# Redesigning a Minibinder Against a RelE/ParE Family Toxin

The target is a type II toxin-antitoxin system toxin of the RelE/ParE family, from Actinomycetota.

Target sequence: MTADEPYQIVVARSAARAIAEELPEFVATAVVETITGPLLSDPRRLGAALRNELEGLWSLRRDAYRVVYRIDDARREVVVLRVGHRREVYRPA

Starting binder, the first template: QKKNKKDDDDDAEEDFEDYMRLAKFFFRVMLRRVKKRGGKNEEEIRKLEEAFENFMDQIKRNRRQPEEFPRIIQRFFNKLVRLIRR

The structures and the binding outcomes described here were all estimated by computation, from predicted interfaces, and none has been measured.

## 1. Trial 1: D18K/R33Q

Both mutations lay on the binder's first helix. D18 formed salt bridges with the target's R13 and R17 but also sat near the target's E21, a like charge. The binder's R33 made only slight contact with the target's E33 and T36. Following D18K/R33Q, the complex with the target was predicted to be more stable, and the double mutant became the template. K18 now lay near R13, again a like charge, while Q33 packed against the target's E33. Elsewhere, the binder's Q74 gained a hydrogen bond to the backbone of V11. Relief of the repulsion from E21 may have helped, but the lost salt bridges argue the other way, and the contacts do not settle the matter.

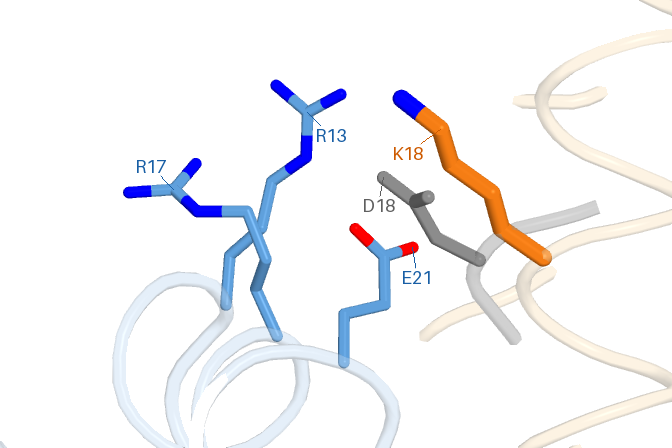
Close-up of D18K, with the old side chain in gray, the new one in orange and the target's R13, R17 and E21 in blue. Only one of the repeated predictions is pictured each time, with dashes for its possible hydrogen bonds; the text goes by what most predictions agree on, which may be fewer bonds.

## 2. Trial 2: P70E/Q74N

These mutations were on the binder's third helix, which faces a target strand. P70 had no steady contact with the target. Q74 packed against V10 and hydrogen-bonded to the backbone of V11. The P70E/Q74N variant was scored against the template, and its predicted binding was judged better, so it was carried forward. N74 kept both of Q74's contacts with a shorter side chain, and E70 lightly touched V10, V11, A12 and R13. A negative charge near the target's R13 is plausibly favorable, though the two mutations were not separated. On helix 1, K18 now also packed against R17.

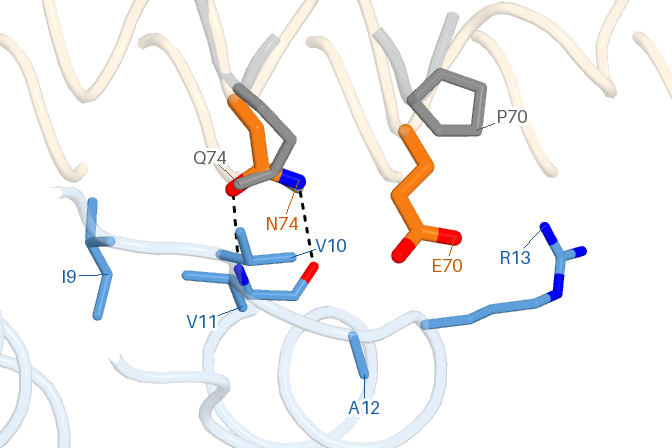
Close-up of P70E and Q74N beside the target's I9, V10, V11, A12 and R13.

## 3. Trial 3: N78V/I84K

Two more positions on helix 3 were changed. N78 packed against the target's Q8 and hydrogen-bonded to the backbone of I9, whereas I84 had no steady contact. Carrying N78V/I84K, the binder was, in relation to the template, predicted to be severely impaired in binding, and the template stayed as it was. V78 still packed against Q8 but had lost the hydrogen bond, which a valine side chain cannot make. K84 gained a hydrogen bond to T36, and K18 exchanged its packing against R17 for a like-charge approach. The missing bond at position 78 is a likely contributor, but not an isolated one.

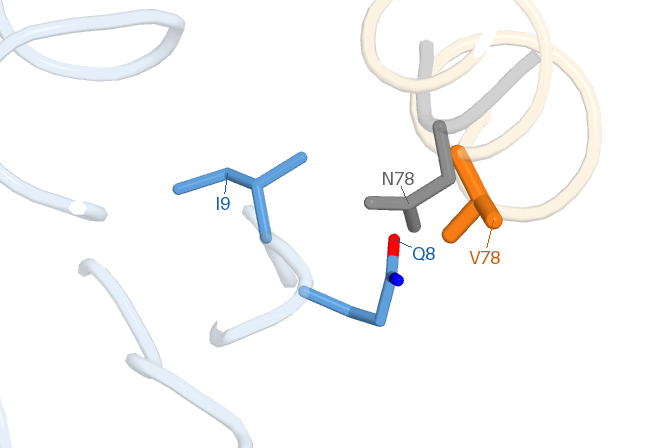
Close-up of N78V beside the target's Q8 and I9.

## 4. Trial 4: F25I/Q33E/R85A

F25, in the middle of helix 1, packed against the target's I19, E25, A28, T29 and V32. The binder's Q33 lightly touched the target's E33, and R85, in the C-terminal loop, packed against P6. F25I/Q33E/R85A was evaluated for its effect on binding to the target, and the predicted call was neutral; the template did not change. I25 reached only V32, A85 touched nothing steadily, and the binder's new E33 faced the target's E33, a like charge. Meanwhile the binder's R32 gained a salt bridge with that same target residue. This new attraction may have offset some of the lost contact.

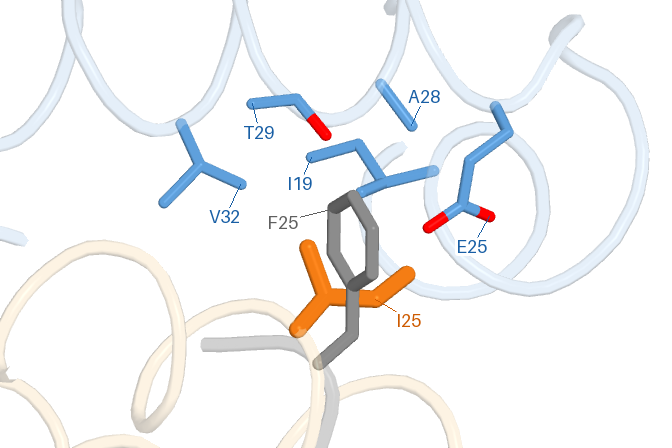
Close-up of F25I beside the target's I19, E25, A28, T29 and V32.

## 5. Trial 5: D15I/N78V

D15, on helix 1, held a salt bridge with the target's R13. N78 was again the asparagine packed against Q8 and bonded to the backbone of I9. Following D15I/N78V, the complex with the target was predicted to be far less stable, and the template was kept. I15 had no steady contact, V78 kept only its packing against Q8, and K18 came close to R17, a like charge. Two polar interactions had gone with nothing comparable in return, which probably explains part of the loss, though not how much belongs to each mutation.

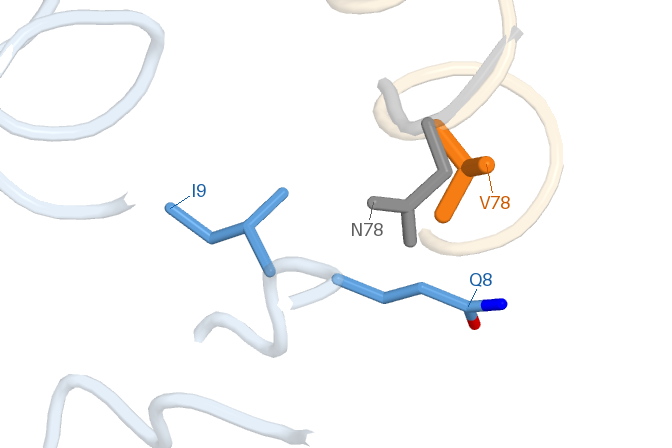
Close-up of N78V, from the D15I/N78V variant, beside the target's Q8 and I9.

## 6. Trial 6: F25L/N74D/V81A

F25 had the broad helix 1 contacts described in trial 4. N74 packed against V10 and bonded to the backbone of V11, and V81, on helix 3, packed against T36 and L40. The F25L/N74D/V81A variant was scored against the template, and its predicted binding was judged much worse, so it was set aside. L25 packed against only A28 and V32, and A81 had little more than a light touch on T36 and L40. D74 retained both of the asparagine's contacts. Lost nonpolar contact at positions 25 and 81 is the likelier cause, but the trial cannot divide the blame.

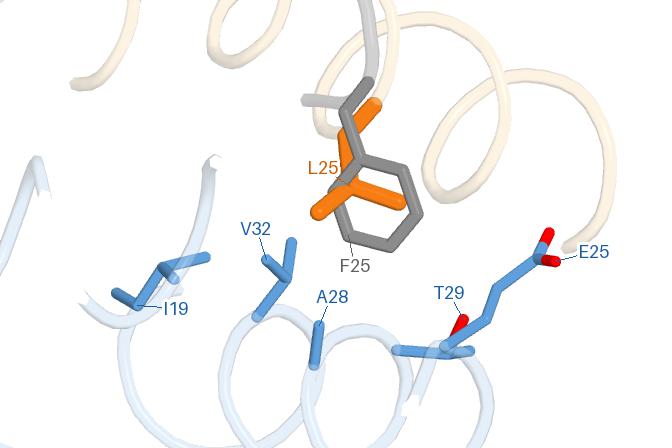
Close-up of F25L beside the target's I19, E25, A28, T29 and V32.

## 7. Trial 7: K18R/N74Q/R85D

K18 packed against the target's R17 and E21, N74 had its usual contacts with V10 and V11, and R85 packed against P6. Carrying K18R/N74Q/R85D, the binder was, in relation to the template, predicted to be severely impaired in binding, and the template stood. R18 formed a salt bridge with E21 but lay close to both R13 and R17. Q74 kept the asparagine's contacts, and D85 had none that were steady. Repulsion between R18 and the two target arginines may have contributed, yet the contacts do not account for so large a drop.

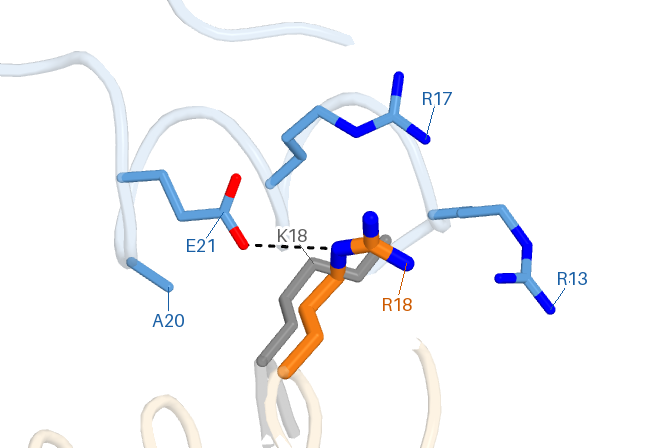
Close-up of K18R beside the target's R13, R17, A20 and E21.

## 8. Trial 8: V81M/R85V

V81 packed against the target's T36 and L40, and R85 against P6. V81M/R85V was evaluated for its effect on binding to the target, and the predicted call was strongly unfavorable; the template remained. M81 kept both old contacts and added I9, while V85 had no steady contact. The binder's F26 no longer packed against I35, and K18 approached R17 as a like charge instead of packing against it. The longer, more flexible methionine may have fitted less well despite its extra contact, but that is only an inference.

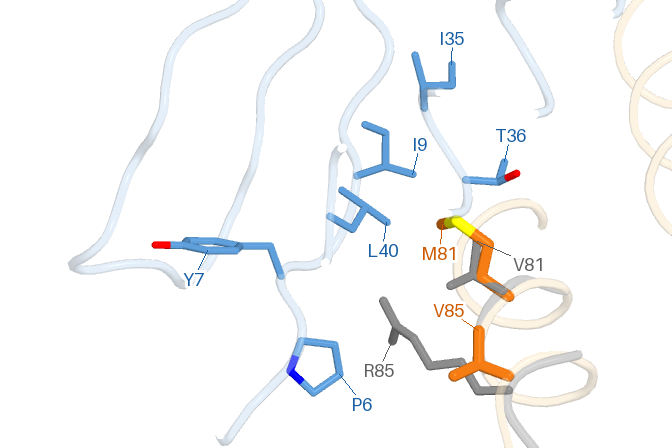
Close-up of V81M and R85V beside the target's P6, Y7, I9, I35, T36 and L40.

## 9. Trial 9: K18T/M30L/F77L

K18 packed against the target's R17 and E21. M30, further along helix 1, packed against T36, and F77, on helix 3, against V11. Following K18T/M30L/F77L, the complex with the target was predicted to be more stable, and the triple mutant became the template. T18 kept the contacts with R17 and E21 and added a hydrogen bond to E21. L30 and L77 kept the contacts of the residues they replaced, and N78 now packed against I9 as well. A neutral, polar residue may suit position 18 because both charges surround it, though the three mutations were not tested apart.

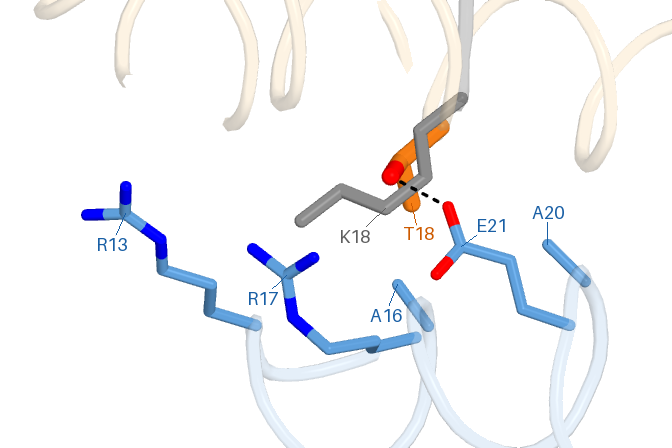
Close-up of K18T beside the target's R13, A16, R17, A20 and E21.

## 10. Trial 10: R21K/N78V/I84K

The binder's R21, on helix 1, formed a salt bridge with the target's E21. N78 packed against Q8 and I9 and bonded to the backbone of I9, and I84 made slight contact with T36. The R21K/N78V/I84K variant was scored against the template, and its predicted binding was judged worse, so it was not adopted. K21 packed against E21 without the salt bridge, V78 retained only Q8, and K84 hydrogen-bonded to the backbone of T36. The new bond at position 84 evidently did not compensate; loss of the asparagine's bond is again a reasonable suspect.

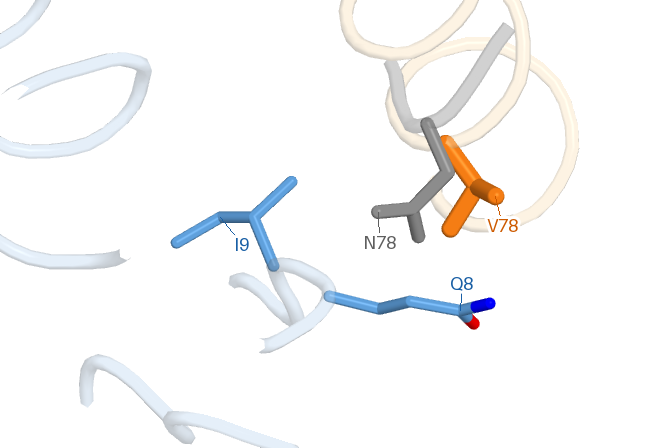
Close-up of N78V, from the R21K/N78V/I84K variant, beside the target's Q8 and I9.

## 11. Trial 11: D15I/R21K/N62A

D15 and R21 formed salt bridges with the target's R13 and E21 respectively, while N62, on helix 2, had no steady contact. Carrying D15I/R21K/N62A, the binder was, in relation to the template, predicted to be essentially unchanged in binding, and the template was retained. I15 packed against R13, K21 packed against E21, and A62 remained without contact. T18 and Y19 both gained packing against A16. This new contact may have made up for the lost salt bridges.

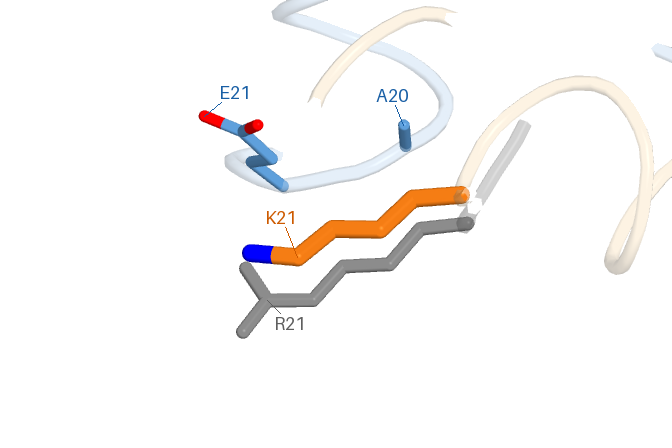
Close-up of R21K beside the target's A20 and E21.

## 12. Trial 12: E44K/I73T

Neither E44, on helix 2, nor I73, on helix 3, had a steady contact with the target. E44K/I73T was evaluated for its effect on binding to the target, and the predicted call was neutral, leaving the template in place. K44 and T73 made no steady contact either. With both positions away from the interface, the small effect is unsurprising.

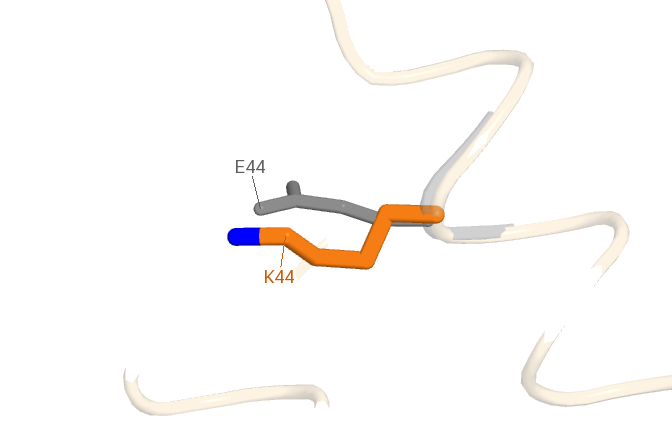
Close-up of E44K, where no target residue is near enough to be drawn.

## 13. Trial 13: D10E/D15I/V81I

D10, on helix 1, had no steady contact. D15 held its salt bridge with R13, and V81 packed against T36 and L40. Following D10E/D15I/V81I, the complex with the target was predicted to be about equally stable, and the template was unchanged. I15 packed against R13, Y19 gained packing against A16, and E10 stayed out of contact. I81 kept the valine's contacts and added I9. Isoleucine is a similar nonpolar side chain, which probably explains why position 81 accepted it.

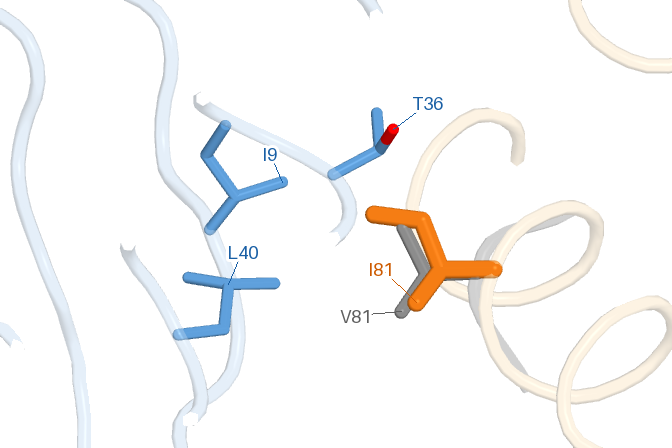
Close-up of V81I beside the target's I9, T36 and L40.

## 14. Trial 14: F26V/R85V

F26, on helix 1, packed against the target's V32, I35 and T36, and R85 against P6. The F26V/R85V variant was scored against the template, and its predicted binding was judged roughly equivalent; the template stayed. V26 reached only V32, and V85 had no steady contact. L22 lost its packing against A20, while Y19 gained A16. Valine is smaller but still nonpolar, which may be enough at position 26. R85V had also been present in trial 8, so this result shifts suspicion there toward V81M, although the templates differed.

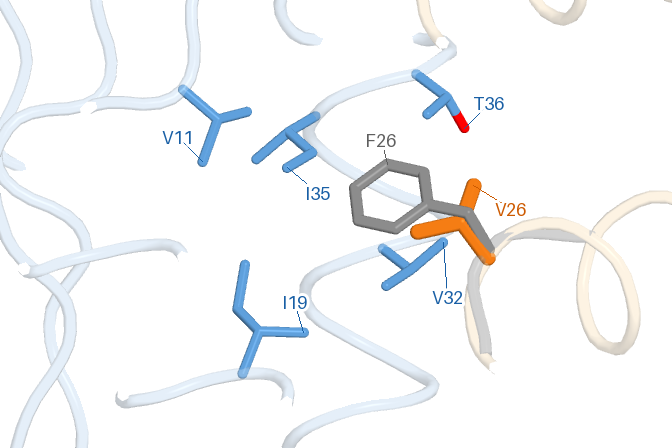
Close-up of F26V beside the target's V11, I19, V32, I35 and T36.

## 15. Trial 15: R21K/G38P/E53K

The binder's R21 formed its salt bridge with the target's E21. G38, in a loop, and E53, on helix 2, had no steady contact. Carrying R21K/G38P/E53K, the binder was, in relation to the template, predicted to be nearly unchanged in binding, and the template was kept. K21 packed against E21, Y19 gained packing against A16, and P38 and K53 remained out of contact. Lysine preserves the positive charge opposite E21, a likely reason it was tolerated.

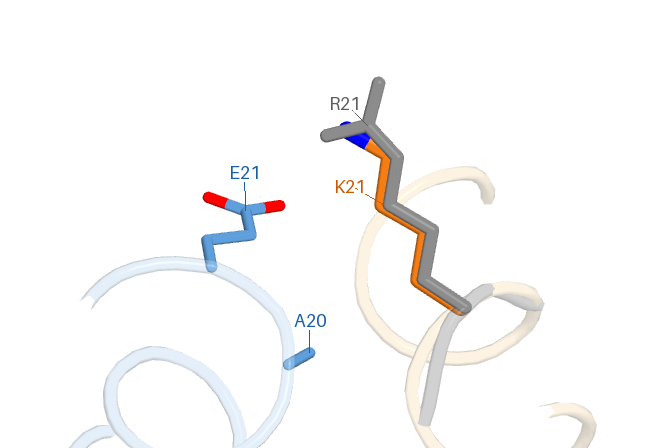
Close-up of R21K, from the R21K/G38P/E53K variant, beside the target's A20 and E21.

## 16. Trial 16: R28F/N78V/R85S

R28, on helix 1, formed a salt bridge with the target's E25. N78 packed against Q8 and I9 and bonded to the backbone of I9, and R85 packed against P6. R28F/N78V/R85S was evaluated for its effect on binding to the target, and the predicted call was unfavorable, so the template was not replaced. F28 and S85 had no steady contact, V78 kept only Q8, and Y19 gained A16. Phenylalanine cannot replace arginine's charge, and valine cannot replace asparagine's hydrogen bond; either loss, or both, could be responsible.

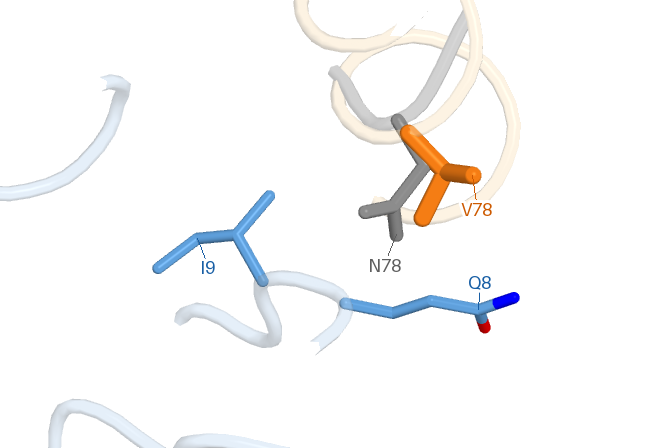
Close-up of N78V, from the R28F/N78V/R85S variant, beside the target's Q8 and I9.

## 17. Trial 17: F26R/E70Q

F26 packed against V32, I35 and T36, and E70 lightly touched V11, A12 and R13. Following F26R/E70Q, the complex with the target was predicted to be far less stable, and the template held. R26 packed against V32 and T36 and hydrogen-bonded to T36, while Q70 hydrogen-bonded to the backbone of V11. Nearby, L22, F25 and V29 lost their packing against A20, E25 and V32 respectively. A charged side chain probably suits this largely nonpolar patch poorly, whatever hydrogen bonds it gains.

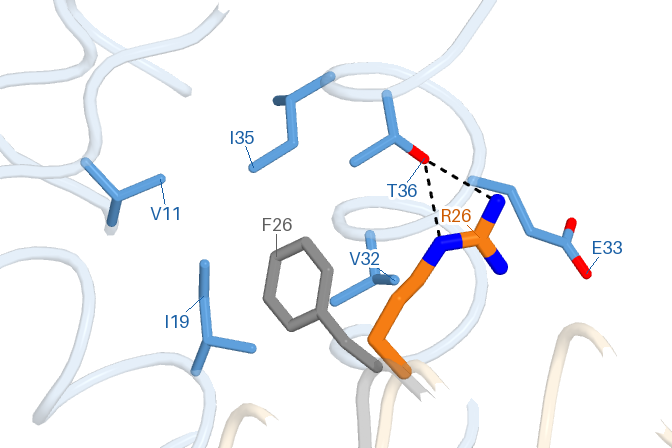
Close-up of F26R beside the target's V11, I19, V32, E33, I35 and T36.

## 18. Trial 18: Y19R/R21H/L77R

Y19 made slight contact with the target's R13 and A16, R21 held the salt bridge with E21, and L77 packed against V11. The Y19R/R21H/L77R variant was scored against the template, and its predicted binding was judged much worse. The model did not place any of the three new side chains reliably against the target, so their contacts cannot be read. Putting a charge where L77 met V11 is a plausible fault, but the mutations cannot be told apart.

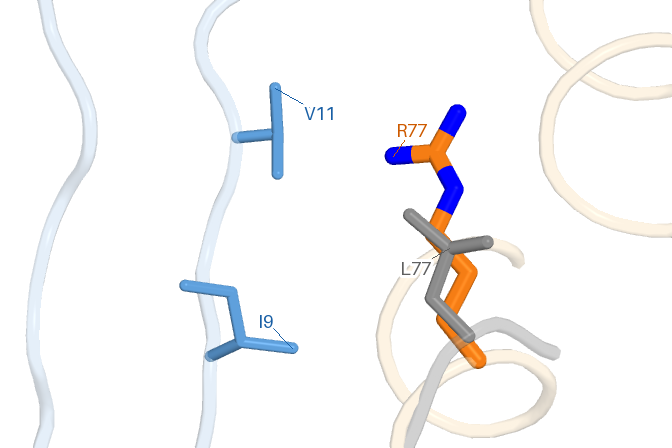
Close-up of L77R beside the target's I9 and V11.

## The final design

The best design overall was the template set in trial 9. It differs from the starting binder by D18T, M30L, R33Q, P70E, Q74N and F77L, and its predicted binding is far better.

Final binder: QKKNKKDDDDDAEEDFETYMRLAKFFFRVLLRQVKKRGGKNEEEIRKLEEAFENFMDQIKRNRRQPEEFERIINRFLNKLVRLIRR

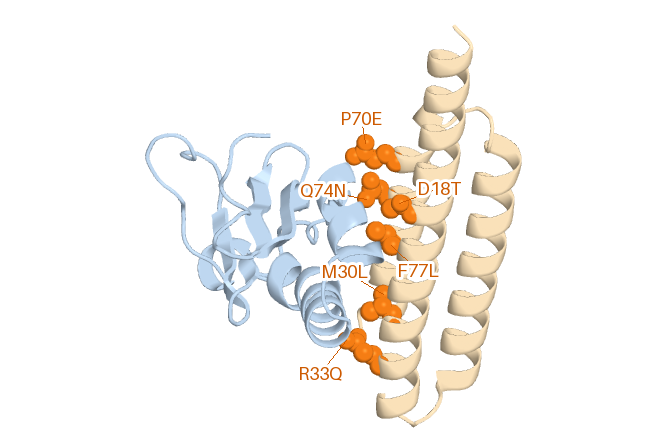
The whole final complex, with the target in pale blue, the binder in pale orange and the side chains that differ from the start as orange spheres.

## What this target wants from a binder

The predictions favor two binder helices working together. On helix 1, L22, F25, F26, V29 and L30 form a nonpolar stripe against the target's helices, from A16 to T36. Position 26 accepted valine, but arginine accompanied a large loss. Position 25 is less clear: isoleucine appeared in a neutral combination and leucine in a poor one. L22 and V29 were never varied.

Around that stripe, charge should match the target. A positive residue at 21 suits the target's E21, and lysine served about as well as arginine. R28 pairs with the target's E25, though its importance was not isolated. D15 pairs with R13, yet isoleucine was tolerated there in two combinations. Position 18, between R13, R17 and E21, appears best served by small, neutral, polar threonine.

On helix 3, N78 is the residue to preserve: all four variants carrying N78V were predicted to bind worse, though always alongside other mutations. Position 74 needs a side chain that can bond to the backbone of V11, and asparagine was in the best design. Position 77 favors a nonpolar residue, with leucine preferred so far. Position 81 suits valine or isoleucine, while alanine and methionine both appeared in much weaker variants. R85 seems dispensable, since alanine and valine each appeared there without a predicted loss.

The main things to avoid are charge within the nonpolar stripe, extra positive charge near R13 and R17, and the loss of asparagine's hydrogen bond at position 78.